The target is a MaoC-like domain-containing protein from Bacillaceae, or possibly one domain of it. The site combines helical surface, neighboring strands and loops, and the binder is a nanobody.

Target sequence: MGSSIMKTEVTPVTLTKKMVEEFEAIIGPQHKLPPTFPMIFYRYIEIPWTSSTPPVLRKQYGTMTKELVVGETYRCQVVLEKERKKRDHTFYTQCLYVYDQNEEVCTNCVSVLVTNSPLQKKQ

Starting nanobody: QVQLVESGGGLVQAGGSLRLSCAASGAAANSLAMTWFRQAPGKEREFVAAVSSDGSRTTYLPSVKGRFTISRDNAKNTVYLQMSSLKPEDTAVYYCGGALFGFFRAASLPIYWGQGTQVTVSS

This is the structural model for those sequences.
Amino acid sequence: MGSSIMKTEVTPVTLTKKMVEEFEAIIGPQHKLPPTFPMIFYRYIEIPWTSSTPPVLRKQYGTMTKELVVGETYRCQVVLEKERKKRDHTFYTQCLYVYDQNEEVCTNCVSVLVTNSPLQKKQ
Amino acid sequence: QVQLVESGGGLVQAGGSLRLSCAASGAAANSLAMTWFRQAPGKEREFVAAVSSDGSRTTYLPSVKGRFTISRDNAKNTVYLQMSSLKPEDTAVYYCGGALFGFFRAASLPIYWGQGTQVTVSS
Repeated sequence: MGSSIMKTEVTPVTLTKKMVEEFEAIIGPQHKLPPTFPMIFYRYIEIPWTSSTPPVLRKQYGTMTKELVVGETYRCQVVLEKERKKRDHTFYTQCLYVYDQNEEVCTNCVSVLVTNSPLQKKQ
Repeated sequence: QVQLVESGGGLVQAGGSLRLSCAASGAAANSLAMTWFRQAPGKEREFVAAVSSDGSRTTYLPSVKGRFTISRDNAKNTVYLQMSSLKPEDTAVYYCGGALFGFFRAASLPIYWGQGTQVTVSS
């Protein structure tokens, strides 16, 4: 088993009512925030890798072991876990981890990305 | 609440042109970066072109650059893909998709793409 390819810095993100409102404006009202809700946190995380064309999202899913609470600050990190090259495409597994103040995982949002060009570290 | 409907596909001879349209509805449609991607039989989904929410940035798959132009009209909530110099290799179902955050961040849940429009380029 190999190590991760790349990681962001750990970023504190405070969950605000405005973020929930922005999510619901796009998805529609939710009885309960879905496990993929923390994808909105990507807005606040600097991603130090890029590709010449945007990747296409192939699959996305999330797990939520603790509910996220408006007003709370979470520690967030994006990890590029896996790379799989296949002829003219590259597949990446990219995870957003959201930790509480006790460093316990609250959510993990998994994105499987397909690109025509490899993701490479900026600058 | 965001809904996307593609149109404008059809059968065209090699060297010909088509204009695809993506009509977006919903309160937040103008805040999304918009993407065209395509899927040919037996192939993975492939990025084609993207435009930022304000229309100021565009990105293209290298093989279509110079032949395809993406644009958007935020007053009409519509994104266009002007395709010219079409080749049989461009034959695919073309999908319009919306992303919460730019070209390099994971899109939200896949409810932001339409049913697709078929483009067939005969030799």

Numbering runs sequentially along each chain, without an antibody scheme. Every structure and outcome here comes from computation on predicted interfaces, not from measurement.

At the start, the nanobody's N-terminus, CDR1 and CDR3 gather around the target's helical I26 and I27. Its framework covers target V56, and its E44 forms a salt bridge with target R58.

## Tyrosine at 110

P110Y is disfavored by the calculation. The original CDR3 proline has no stable contact with the target, and the variant cannot be placed reliably, so contacts offer no explanation.

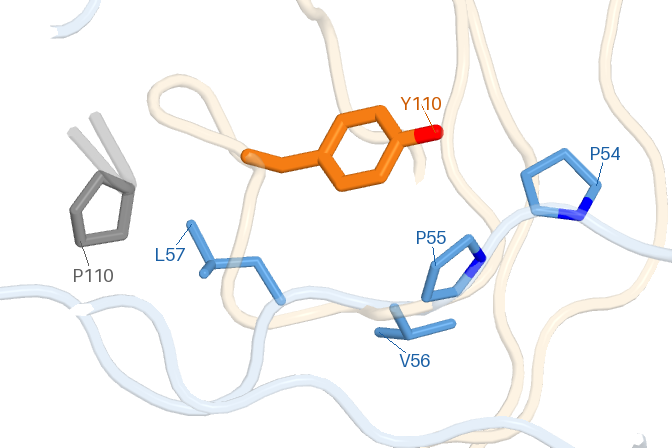
P110Y overlaid on the earlier pose near target P54 to L57, with the old side chain gray, the new one orange and target residues blue. These views use one predicted model apiece and draw its polar contacts as dashes; the text goes by what most predictions agree on, which may be fewer bonds.

## Glutamate at 100, leucine at 108

L100E/S108L is predicted to be damaging. In CDR3, L100 rests against target I26, while S108 grazes target L57 and Q60. The variant has no dependable pose. A charge beside isoleucine could be costly, but either mutation may be responsible.

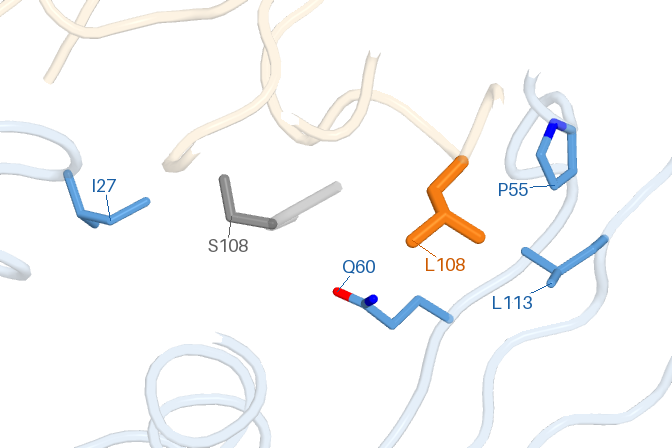
S108L overlaid on the earlier pose, with target I27, P55, Q60 and L113.

## Glycine at 108

The calculation disfavors S108G. Removing the serine side chain, which only skims target L57 and Q60, leaves the nanobody's placement uncertain. Such faint contacts hardly account for that.

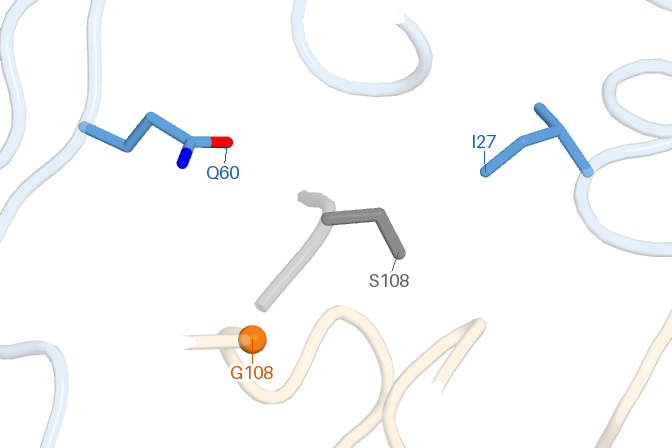
S108G overlaid on the earlier pose, with target I27 and Q60.

## Serines in two loops

A28S/F103S is predicted to be damaging. A28 in CDR1 lies against target A25 and I26, and F103 in CDR3 against target P54. Both nonpolar side chains become small and polar, and no reliable pose emerges to separate their effects.

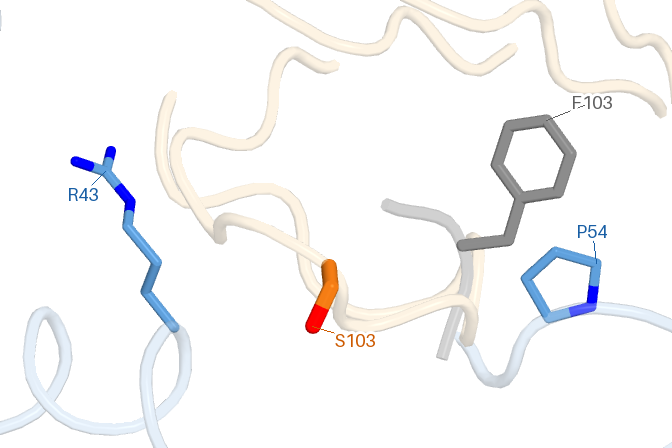
F103S overlaid on the earlier pose, with target R43 and P54.

## Leucine at 112

Y112L is favored by the calculation and becomes the best design so far. The tyrosine at the end of CDR3 touches target I26 and I27 and hydrogen-bonds to the I27 backbone. Leucine keeps only the I26 contact. Elsewhere, binder F47 gains target V56, while binder A28 and L100 loosen against the helix. A compact aliphatic side chain may let the nanobody settle better overall.

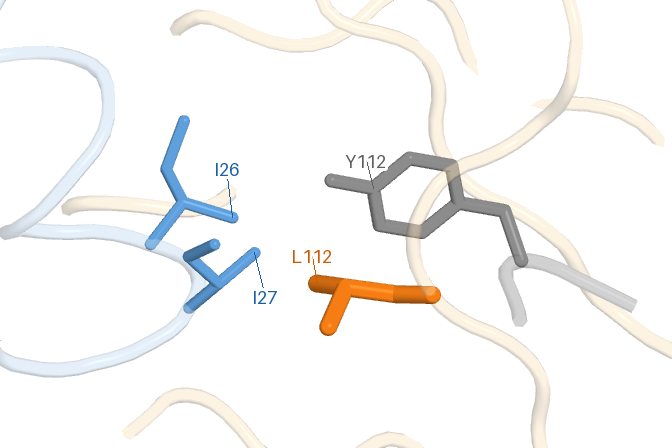
Y112L beside target I26 and I27.

## Isoleucine at 100, proline at 108

L100I/S108P is predicted to be tolerated, with no clear gain, and is not kept. Both positions go from glancing contacts to firmer ones: I100 with target I26 and I40, P108 with target P54. Binder F47 loses target V56, however, and the added nonpolar contact brings no net benefit.

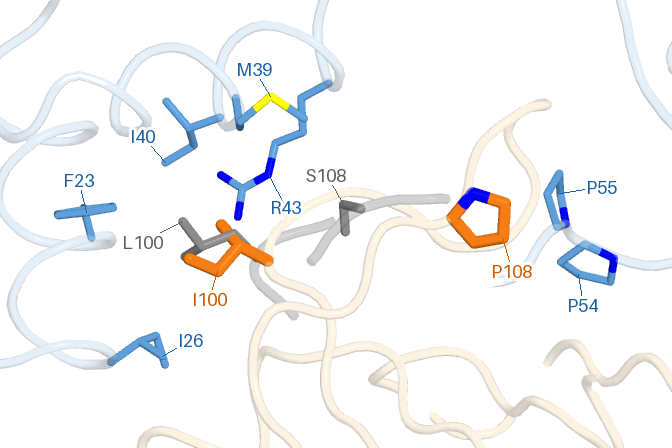
L100I/S108P among target I26, M39, I40, P54 and P55.

## Tyrosine at 110, alongside L112

On the Y112L background, P110Y is predicted to be tolerated but no better, so it is set aside. Proline brushes target L57, and tyrosine only brushes target P55 and L57. Binder L109 loses its hold on L57 as other contacts shuffle, suggesting that the ring finds no snug seat.

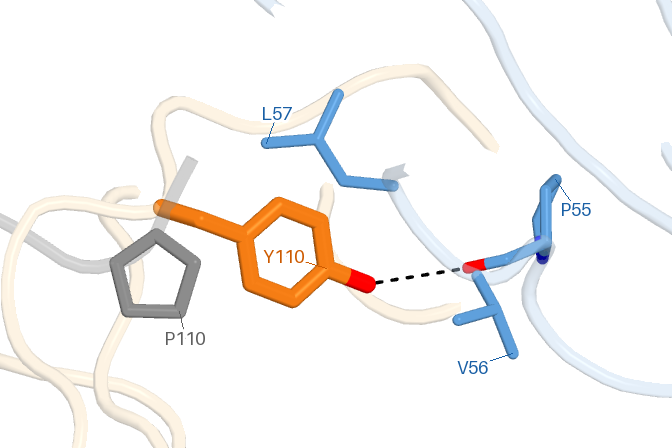
P110Y near target P55, V56 and L57.

## Valine at 109

The calculation neither favors nor disfavors L109V, and leucine stays. This CDR3 leucine lies against target L57 and Q60, whereas the shorter valine reaches only L57. Contact with Q60 appears dispensable.

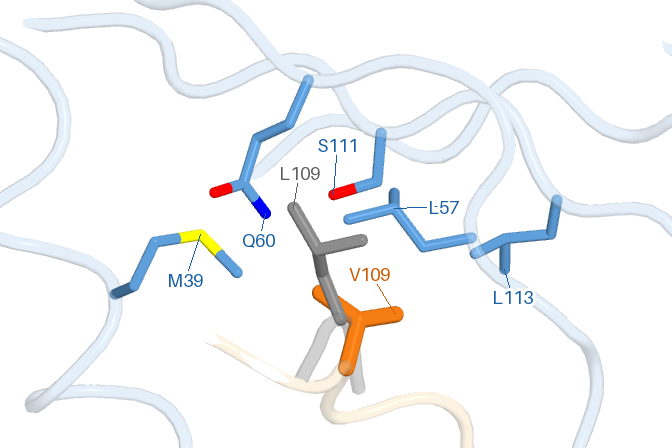
L109V with the old binder overlaid on the new pose, near target M39, L57 and Q60.

## Glutamate at 109, tyrosine at 112

L109E/L112Y is predicted to be severely damaging. It puts a charge where leucine meets target L57 and Q60, and restores tyrosine beside target I26. No trustworthy pose results. The reversion presumably gives up the earlier gain, and glutamate on a hydrophobic surface may add to the loss.

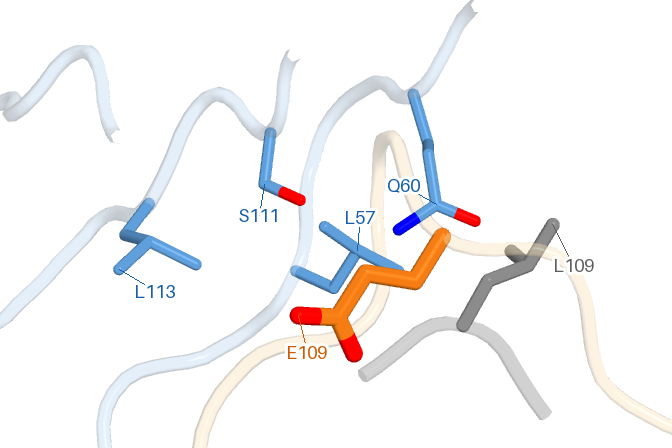
L109E overlaid on the earlier pose, with target L57, Q60, S111 and L113.

## Glycine at 108, tyrosine at 110

S108G/P110Y is predicted to be advantageous and is carried forward. Position 108 stays in light contact, shifting from target M39 and L57 to P55 and L57. Y110 now sits firmly against target L57, which proline only grazed, while binder L109 lets go of it. Framework E44 and R45 gain target H89 and V56, respectively.

P110Y alone was neutral on this background, so glycine seems to make the difference, perhaps by letting the loop bend to seat the ring. Each mutation was disfavored in the starting nanobody, so context matters.

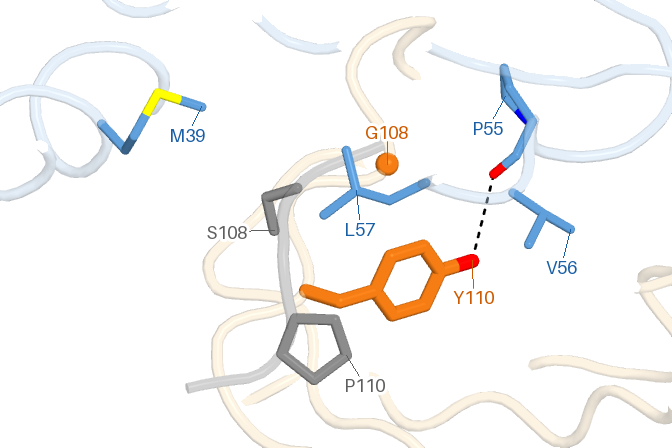
S108G/P110Y beside target M39, P55, V56 and L57.

## Leucine at 108, alanine at 110

G108L/Y110A is disfavored by the calculation. Leucine trades glycine's light touch on target P55 and L57 for one on Q60, and alanine loses the tyrosine's contact with L57. This fits the idea of a flexible loop seating a large ring, though the two effects are not separated.

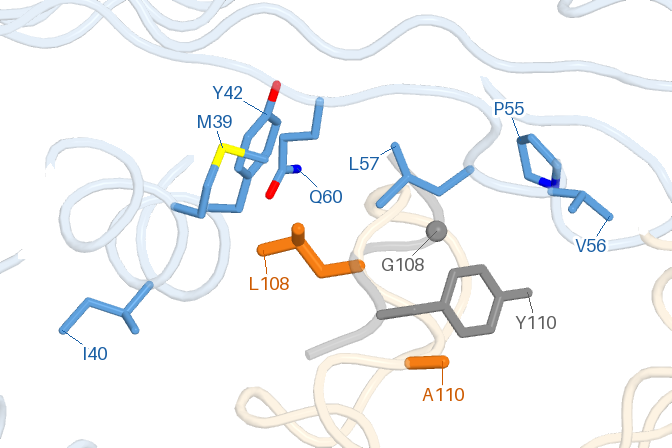
G108L/Y110A near target P55, V56, L57 and Q60.

## Serine at 99

The calculation favors A99S, making this the best design so far. Neither side chain at this CDR3 position has a lasting contact with the target. The hydroxyl might influence loop shape, but the contacts do not explain the gain.

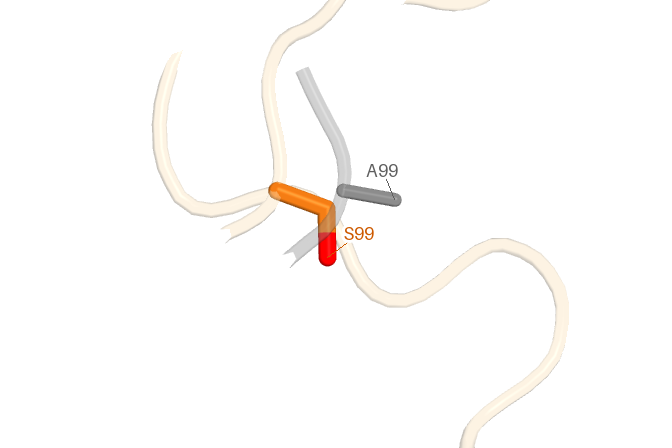
A99S, with no target residue close enough to be drawn.

## Isoleucine at 101, lysine at 107

F101I/A107K is predicted to be damaging. I101 keeps the phenylalanine's contacts with target M39 and I40 and adds Y42 and R43. K107 leaves target P55 for Y42 and I47, hydrogen-bonding to the Y42 backbone. Meanwhile, binder R105 loses its hydrogen bond to the target's I45 backbone, and binder L109 loses target Y42. The new contacts may displace more useful ones.

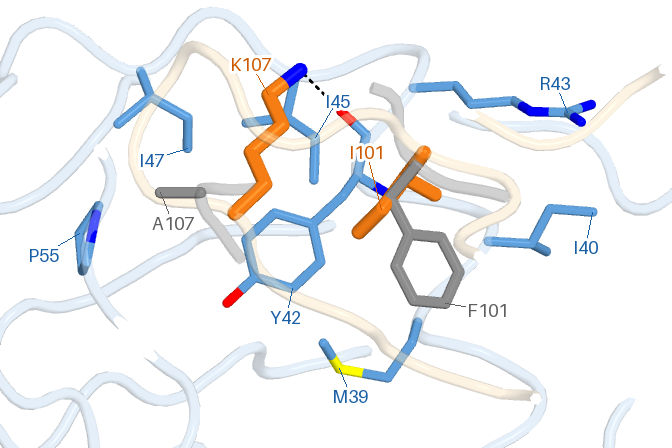
F101I/A107K among target M39, I40, Y42, R43, I47 and P55.

## Asparagine at 59

T59N is predicted to be tolerated, with little change, and is not adopted. Both small polar side chains at this CDR2 position skim target P54. Binder R105 gains a hydrogen bond to the target's Y42 backbone without apparent benefit.

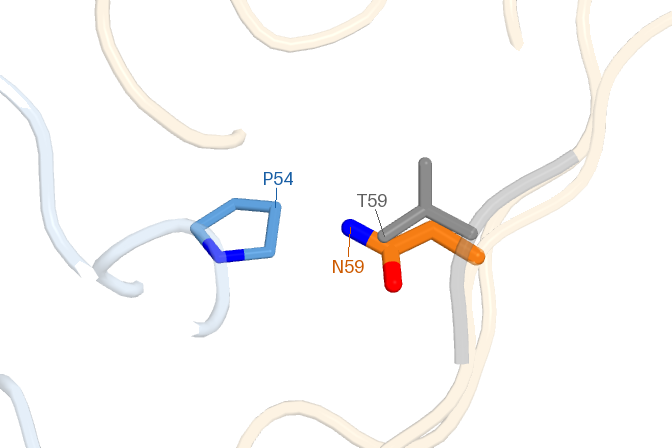
T59N beside target P54.

## Serine at 103, leucine at 104

F103S/F104L is favored by the calculation and is kept. Both CDR3 phenylalanines only graze target P54, with F104 also brushing T50, and neither replacement makes steady contact. Binder F47, L100 and A107 gain target V56, M39 and P54, respectively, while L100 loses a backbone hydrogen bond to target R43 and L109 loses target M39 and Y42. Shedding loosely engaged rings may let the loop resettle, though neither mutation can be credited alone.

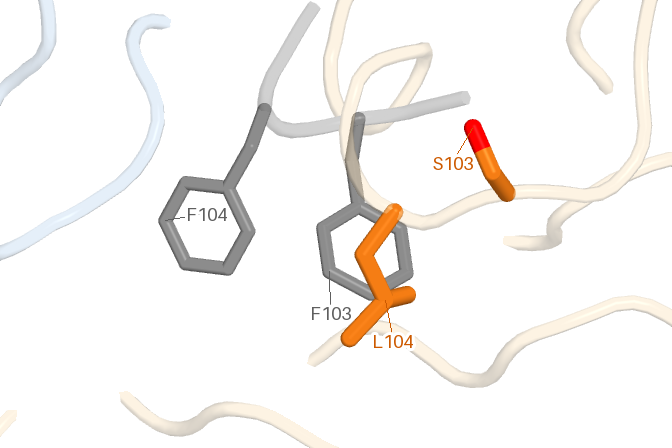
F103S/F104L with the old binder overlaid on the new pose and no target residue close enough to be drawn.

## The resulting design

The overall best carries A99S/F103S/F104L/S108G/P110Y/Y112L. It is strongly favored over the start by the calculation, and its interface is predicted with confidence.

Final nanobody: QVQLVESGGGLVQAGGSLRLSCAASGAAANSLAMTWFRQAPGKEREFVAAVSSDGSRTTYLPSVKGRFTISRDNAKNTVYLQMSSLKPEDTAVYYCGGSLFGSLRAAGLYILWGQGTQVTVSS

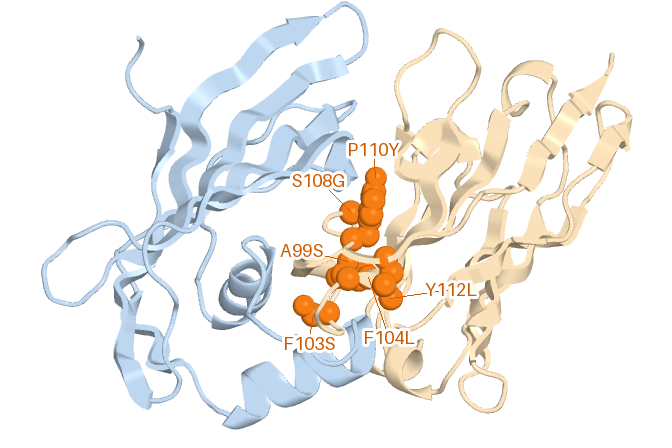
The final complex, with the target pale blue, the binder pale orange and side chains that differ from the start as orange spheres.

## What this target wants

The predictions favor nonpolar cover for target I26 and I27, supplied by binder V2, L32, I111 and L112, with leucine preferred over tyrosine at 112. On the neighboring helical patch, binder L100 meets target M39, F101 meets Y42 and R43, and R105 hydrogen-bonds to the backbone of R43 and I45.

Along the target's V56 to R58 strand, they favor binder G108 paired with Y110. Both hydrogen-bond to the L57 backbone in the final model, and the ring covers V56 and L57. Framework F37, R45 and F47 also surround target V56, and E44 pairs with target R58, although these framework positions were never varied.

Serine at binder 99 and smaller side chains at 103 and 104 are favored without steady contact of their own, while 109 accepts leucine or valine. The predictions argue against glutamate at 100 or 109, leucine at 108, and F101I with A107K, though all were tested only in pairs. Extra contacts alone are no guide: the modelled gains seem to depend on how CDR3 fits as a whole.